A leucine sits in a loop near the end of our target, a CopG family transcriptional regulator from Mesorhizobium. It offers a binder both a greasy side chain to lean on and a backbone to hydrogen-bond with.

The target sequence: MRELPFDVDADAVIEVGRYLDGHAKTTAVSISEALRVIRRRVNKSRVGDSGLEELIVESAAARKLALLLDNHN

The starting binder, a nanobody: EVQLLESGGGEVQPGGSLRLSCAASGFTFSNYVLSWYRQAPGKQREWVSTILRRTITIYAESVKGRFTISRDNAKNTLYLQMSSLRAEDTAVYYCAKNDNYVYIYGDDISTVQYWGQGTLVTVKP

Folding the sequences together gives this model.
């Protein structure tokens, strides 16, 4: 059974899926860009940035998408 | 010089547990993504688990719920706690240092910068 990140809700799951399904498989998913874009789409969700990041990472892995760690935070 | 040294492998009965360690040196440990891979005899090296710079962890489906990756940045050490071990978990386990991005596929190792020498885990039939 897949574990969901802490404080994740259904709206976050849906929006992460939409983002990743539209992402080209030939380029790595930028973690910082994905966070910024998806956060604006789920701004009424109480999911924290750490929880959203975990969901993005796990969901991209399930889709065999490469990840780009481009943080400096 | 970057060095990764795995330890903790050994023989174990099915259903047993082992804890692997990877002592790292030669780089700022907390800044990098770290992974475990494994290679069974006659097979290609496959991805097992990755831990990002914070606490985010991801696992291959075959080990999810049984293995836990962790890191101790103060000790420059990566861990893999393995439980409910099965015969198919028999392999040499490798610690790996990734760079800016990670391909999380079973046989795609192109983003690994450095490998350890490996530690053997044998789960008896």
């Amino acid at each position: 059974m897949r574990e969901l990140p802490f404080d994740v809700d259904a709206d976050a799951v849906i929006e992460v899926g939409r983002y990743l399904d539209g992402h080209a498989k030939t380029t790595a998913v930028s973690i910082s860009e994905a966070l910024r874009v998806i956060r604006r789409r789920v701004n009424k969700s109480r999911v924290g940035d750490s929880g959203l990041e975990e969901l993005i990472v796990e969901s991209a892995a399930a889709r065999k998408l490469a990840l780009l760690l481009d943080n400096h935070n | 010089e970057v060095q990764l040294l795995e330890s903790g492998g050994g023989e174990v009965q099915p259903g047993g547990s082992l804890r692997l360690s990877c002592a790292a040196s030669g780089f700022t440990f907390s800044n990098y993504v770290l992974s475990w891979y494994r290679q069974a005899p006659g097979k290609q090296r496959e991805w097992v688990s990755t831990i990002l710079r914070r606490t985010i962890t991801i696992y291959a489906e075959s080990v999810k719920g049984r293995f836990t990756i962790s890191r101790d940045n103060a000790k420059n050490t990566l861990y893999l706690q393995m439980s409910s071990l099965r015969a198919e978990d028999t392999a040499v386990y490798y610690c790996a240092k990734n760079d800016n991005y990670v391909y999380i596929y079973g046989d795609d190792i192109s983003t690994v910068q450095y490998w350890g020498q490996g530690t053997l885990v044998t789960v008896k039939p």

All structures and binding effects here come from a prediction model, with nothing measured in a lab. Residues are numbered sequentially along each chain, without an antibody scheme.

That leucine is target L69. Initially, the binder's CDR3 loop runs along target residues 64–69, while CDR2 meets a helix bearing target E53, E54 and V57. Each round applies script-chosen mutations to the running best binder.

## Round 1: R54G, D99N, Y101R

Binder R54 grazes target N73, D99 has no steady partner, and Y101 rests on target L68. With the mutations, predicted binding is essentially unchanged, so the starting design stays.

R101 takes over from binder N100 in bonding to target L69's backbone, and the bond to target L67 moves from binder V102 to Y103. The exchanges may simply cancel.

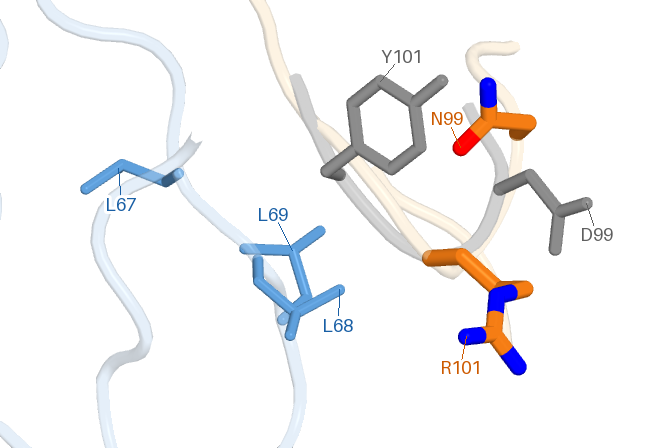
Y101R and D99N beside target L67, L68 and L69, with old side chains gray, new ones orange and target residues blue. Throughout, dashed lines are the polar contacts of just the one model drawn; only those that persist from model to model count as bonds in the text.

## Round 2: R54S, I104F

Binder R54 changes again, along with I104, which touches target A61 and L67. Computed binding holds about level, and neither mutation is kept.

S54 has no steady contact and F104 keeps only target A61, while binder Y101 picks up target A28, perhaps compensating.

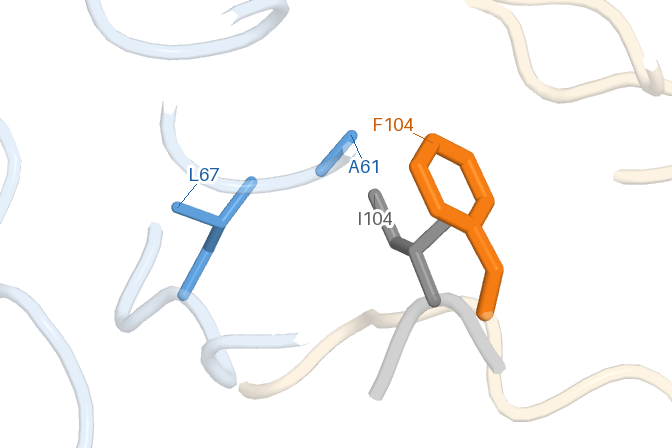
I104F beside target A61 and L67.

## Round 3: I58L, V102N, I104Y

Binder I58 touches target V57, V102 pairs with target L67's backbone, and I104 meets target A61 and L67. Predicted affinity is higher, making this the running best.

The binder shifts. L58 spreads across target V57, E58 and A61, N102 hydrogen-bonds backbone to backbone with target L69, and Y104 does likewise with target L67 while nestling against both leucines. Broader helix coverage and the realigned pairing plausibly outweigh other contacts lost at target L69, though no single mutation can claim credit.

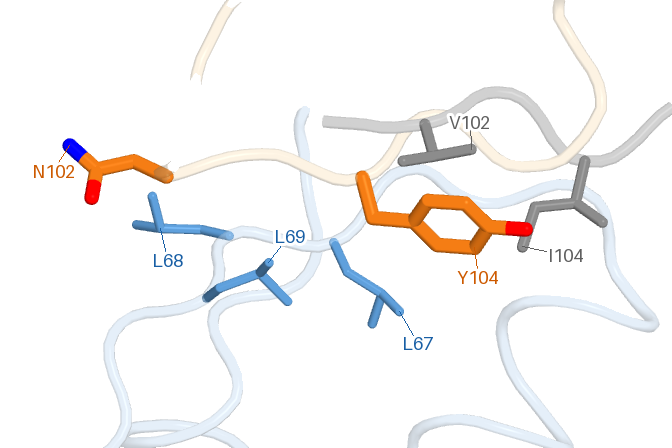
I104Y and V102N near target L67, L68 and L69, with the old binder overlaid on the new pose.

## Round 4: R53E, R54E, I56T

Binder R53 hydrogen-bonds to target L69's backbone, R54 skims target E53 and the chain's tail, and I56 lies on target E53, E54 and V57. Computed binding goes down sharply.

No reliable pose emerges. The new glutamates may repel the acidic helix, and threonine offers it less nonpolar surface.

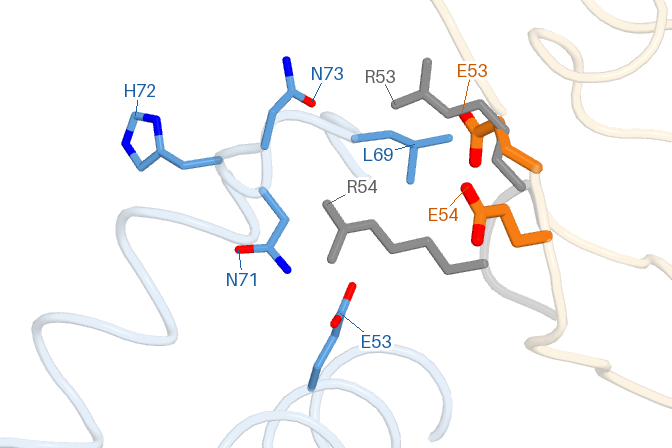
R53E and R54E overlaid on the earlier pose, near target E53, L69, N71, H72 and N73.

## Round 5: R54S, Y101P, G106V

Binder R54 skims target E53 and the tail, Y101 brushes target L69, and G106 has no steady contact. The calculation favors this set, which becomes the running best.

S54 and P101 stay at the margins, but V106 now presses against target A61 and K64. That added packing is an attractive explanation, although proline may also stiffen the loop.

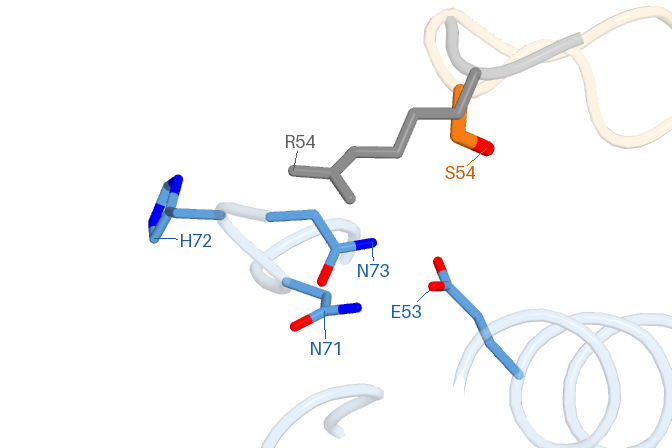
R54S beside target E53, N71, H72 and N73.

## Round 6: V33I, Y105L

Binder V33 only just reaches target L69, and Y105 sits against target L65 and A66. Computed binding goes up, and both mutations carry forward.

The longer I33 settles onto target L69, while L105 meets target K64 and A66. Either could help: a lysine's long hydrocarbon stem makes a reasonable partner for leucine.

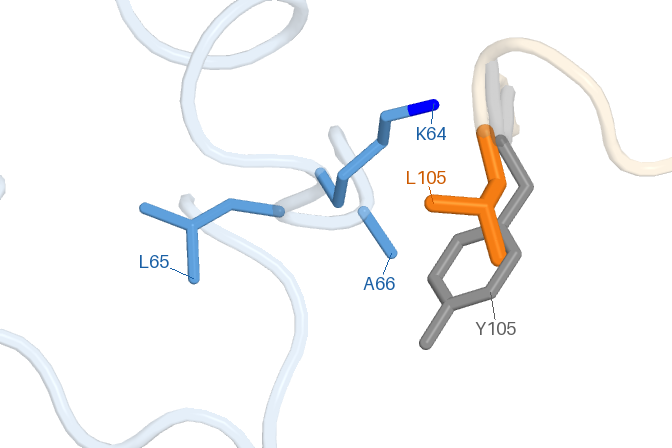
Y105L beside target K64, L65 and A66.

## Round 7: I33V, R53Y, N102L

Binder I33 and N102 engage target L69, and R53 hydrogen-bonds to target H72. The variant is far inferior by the score.

The pose moves. V33 still touches target L69 and Y53 reaches widely, including to target I31 and D70. But L102 trades its backbone bond for contact with target L68, and binder L58 leaves the helix. Those losses probably outweigh the gains.

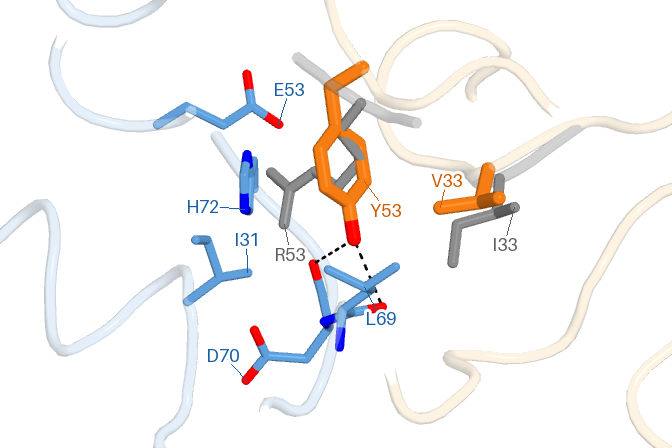
R53Y and I33V near target I31, E53, L69, D70 and H72, with the old binder overlaid on the new pose.

## Round 8: T57F, D107P

Binder T57 grazes target E58, and D107 forms a salt bridge with target K64. Predicted affinity is much lower.

Without a trustworthy pose, the cause is uncertain. Phenylalanine might crowd the helix, or proline might bend CDR3 out of register.

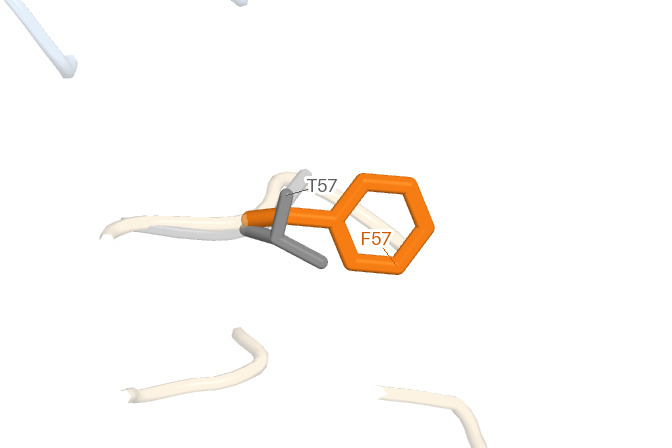
T57F, with no target residue close enough to draw.

## Round 9: R53Y, N102T, L105V

Binder R53 bonds to target H72, N102 pairs with target L69, and L105 touches target K64 and A66. Predicted binding is reduced.

Y53 contacts target L69 and H72, and T102 preserves the backbone bond. However, the shorter V105 lets go of target K64, and binder L52 loses target V57, so thinner packing may be responsible.

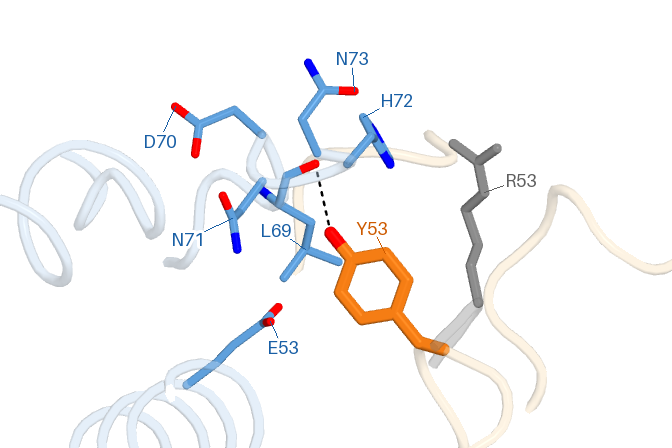
R53Y beside target E53, L69, D70, N71, H72 and N73.

## Round 10: Y104F, V112I

Binder Y104 holds target L67 through packing and a backbone bond, while V112 has no steady partner. Predicted affinity is about the same, so the round 6 design stands.

F104 keeps both interactions, suggesting the hydroxyl is dispensable. I112 makes no steady contact, and binder D107's salt bridge disappears at no evident cost.

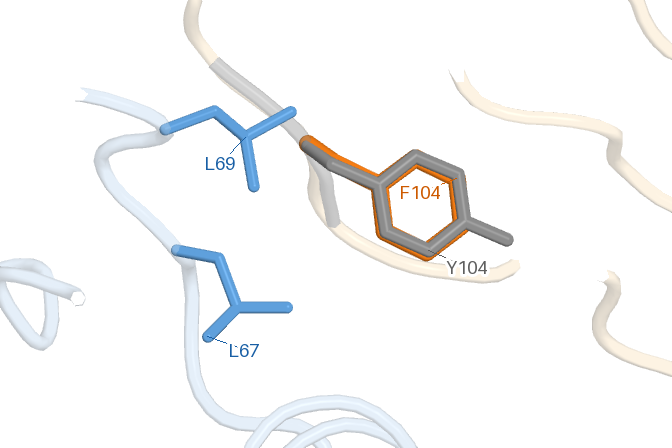
Y104F beside target L67 and L69.

## Round 11: N102S, D107L

Binder N102 pairs with target L69, and D107 bridges to target K64. The calculation strongly disfavors the change.

In a shifted pose, S102 merely brushes target L69 and L107 lands on target A61. The backbone bonds slide to binder Y103 and L105, an alignment that may suit the target less well.

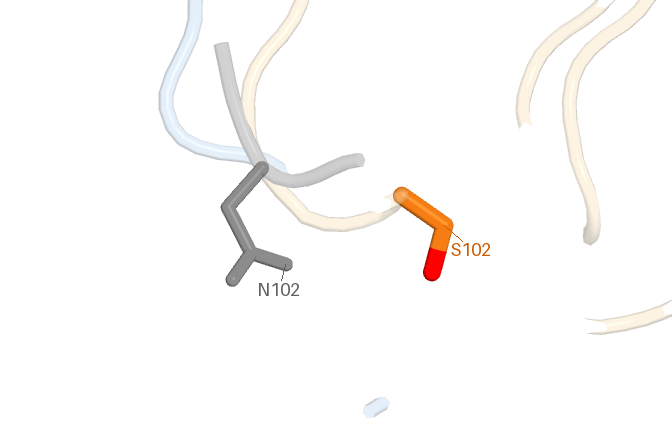
N102S, with the old binder overlaid on the new pose and no target residue near enough to draw.

## Round 12: F29L, V112I

Neither F29 nor V112 of the binder steadily touches the target. Predicted binding is improved, giving a new running best.

The replacements make no steady contact either, while binder I33 loses target L69 and D107 loses its salt bridge. The contacts do not explain this gain.

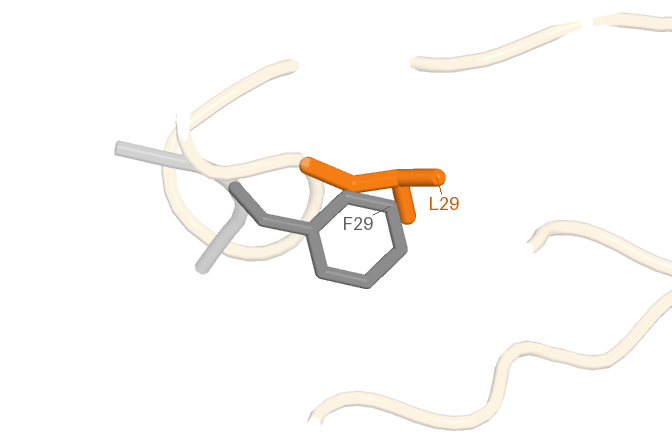
F29L, with no target residue in drawing range.

## Round 13: P101N, Y103M, Y104I

Binder P101 brushes target L69, Y103 rests on target A66, and Y104 holds target L67. Computed binding goes down steeply.

N101 stays marginal and I104 keeps hold of target L67, but M103 moves to target A28. Binder L105 and V106 stop packing against target K64, even as the salt bridge returns. The aromatic rings may help position this whole stretch.

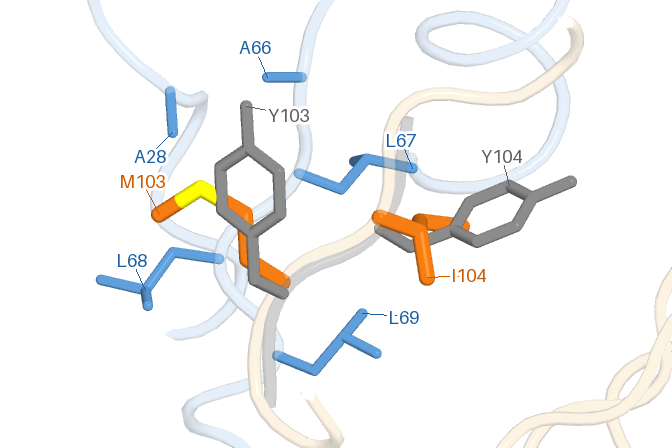
Y104I and Y103M near target A28, A66, L67, L68 and L69.

## Round 14: N102I, L105Y

Binder N102 pairs with target L69, and L105 spans target K64 and A66. This design is inferior by the score.

I102 retains the backbone bond, but Y105 touches only target A66, and binder Y103 drifts to target A28 and L68. As in round 9, lost packing against the lysine may contribute.

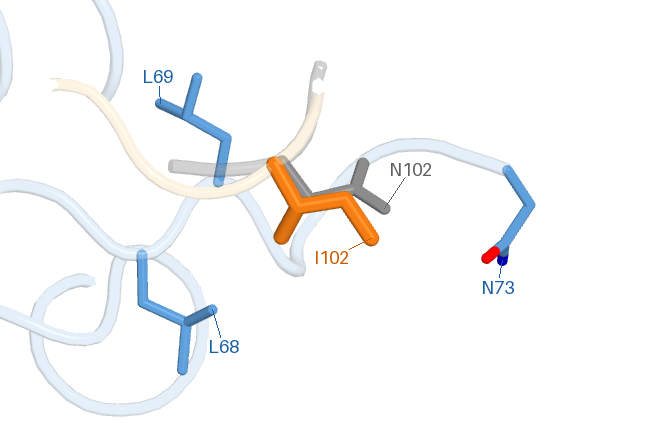
N102I beside target L68, L69 and N73.

## Round 15: I56Y, L58Y

Together, binder I56 and L58 cover target E53, E54, V57, E58 and A61. Predicted binding is greatly reduced.

The binder cannot be placed with confidence. Tyrosines may be too bulky where the smaller aliphatic side chains fit against the helix.

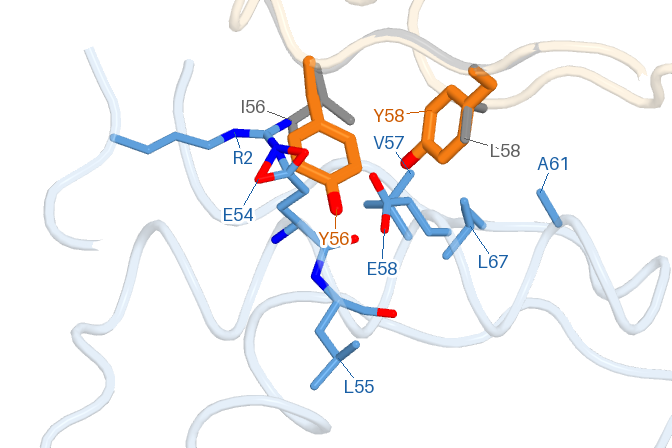
I56Y and L58Y overlaid on the earlier pose, near target R2, E54, L55, V57, E58, A61 and L67.

## Round 16: N31D, N100D

Binder N31 and N100 both lack steady target contacts. Computed binding hardly moves, and the running best stays.

The aspartates find no partners either, which may be why their charge is tolerated. Binder I33 regains target L69.

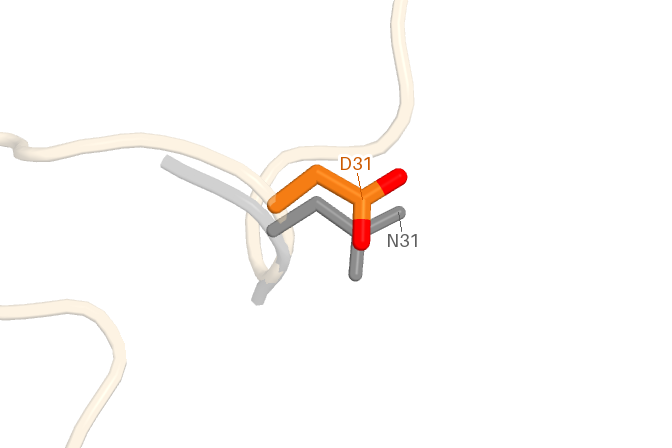
N31D, with no target residue close enough to show.

## Round 17: R53Y, Y104F

Binder R53 now only skims target H72 and N73, while Y104 holds target L67. Predicted affinity is lower.

Y53 leans on target H72, and F104 preserves its predecessor's contacts. Since Y104F looked harmless in round 10, suspicion falls on R53Y, perhaps for removing positive charge near an acidic surface, but it is never tested alone.

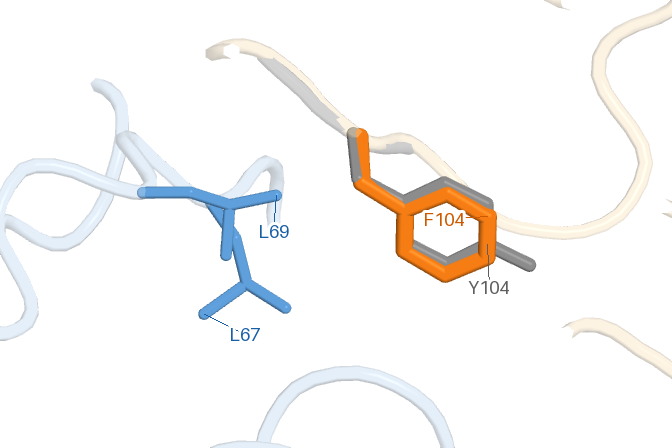
Y104F with target L67 and L69.

## Round 18: R53T, P101W, L105V

Binder R53 skims target H72 and N73, P101 brushes target L69, and L105 spans target K64 and A66. The combination is disfavored by the calculation.

T53 has no steady partner, W101 only grazes target L69 and N73, and V105 again misses target K64. Losing the arginine or the leucine's reach could account for it.

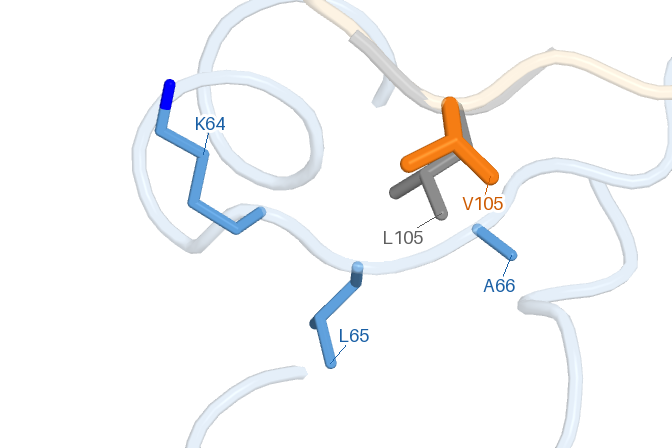
L105V beside target K64, L65 and A66.

## Round 19: Y104E, V106M

Binder Y104 holds target L67, and V106 presses on target A61 and K64. Predicted affinity is far lower.

No dependable pose results. Glutamate would put a charge against a leucine, and methionine may be too long for the valine's niche.

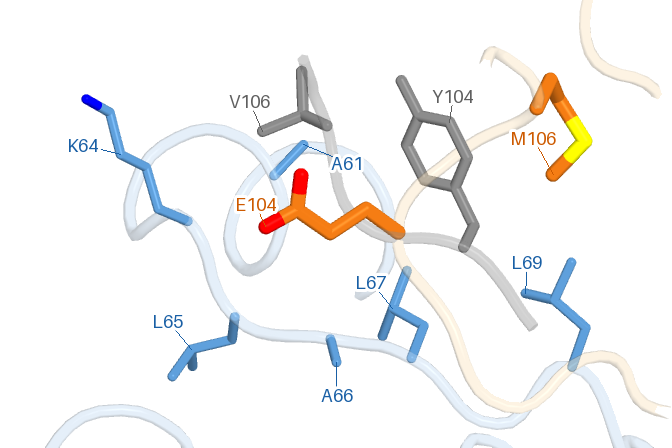
Y104E and V106M near target A61, K64, L65, A66, L67 and L69.

## What this target wants

The overall best is the round 12 design, far superior to the start by the score and with a confidently predicted interface. It carries F29L, V33I, R54S, I58L, Y101P, V102N, I104Y, Y105L, G106V and V112I.

Its sequence: EVQLLESGGGEVQPGGSLRLSCAASGFTLSNYILSWYRQAPGKQREWVSTILRSTITLYAESVKGRFTISRDNAKNTLYLQMSSLRAEDTAVYYCAKNDNPNYYLVDDISTIQYWGQGTLVTVKP

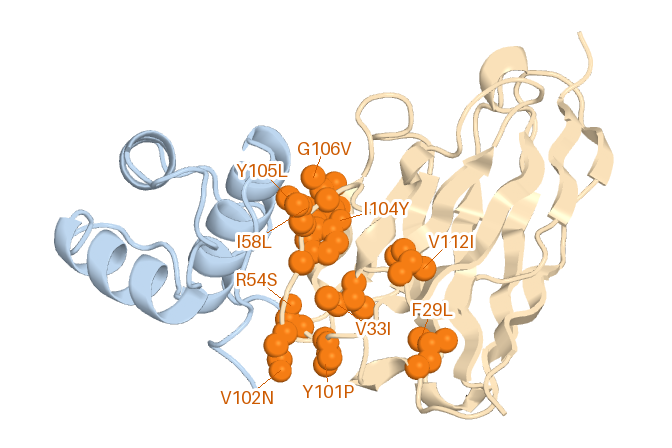
The final complex, with the target pale blue, the binder pale orange and side chains that differ from the start as orange spheres.

The predictions favor a binder that grips helix and loop together. On the helix, that means medium-sized aliphatic side chains, binder L52, I56 and L58, gathered around target V57. On the loop, it means backbone pairing from binder 102 to target L69 and from binder 104 to target L67. The preferred design has asparagine at 102 and aromatic rings at 103 and 104, followed by L105 and V106 covering target A61, K64 and A66. Packing against that lysine appears to matter more than a salt bridge to it.

Because mutations come in groups, the cautions are tentative. The predictions disfavor sets that make CDR2 acidic, put large rings at binder 56–58, place a charge at 104, put proline or leucine at 107, or replace binder R53, N102 or L105. New contacts are a poor trade in these calculations when they pull the binder off the helix.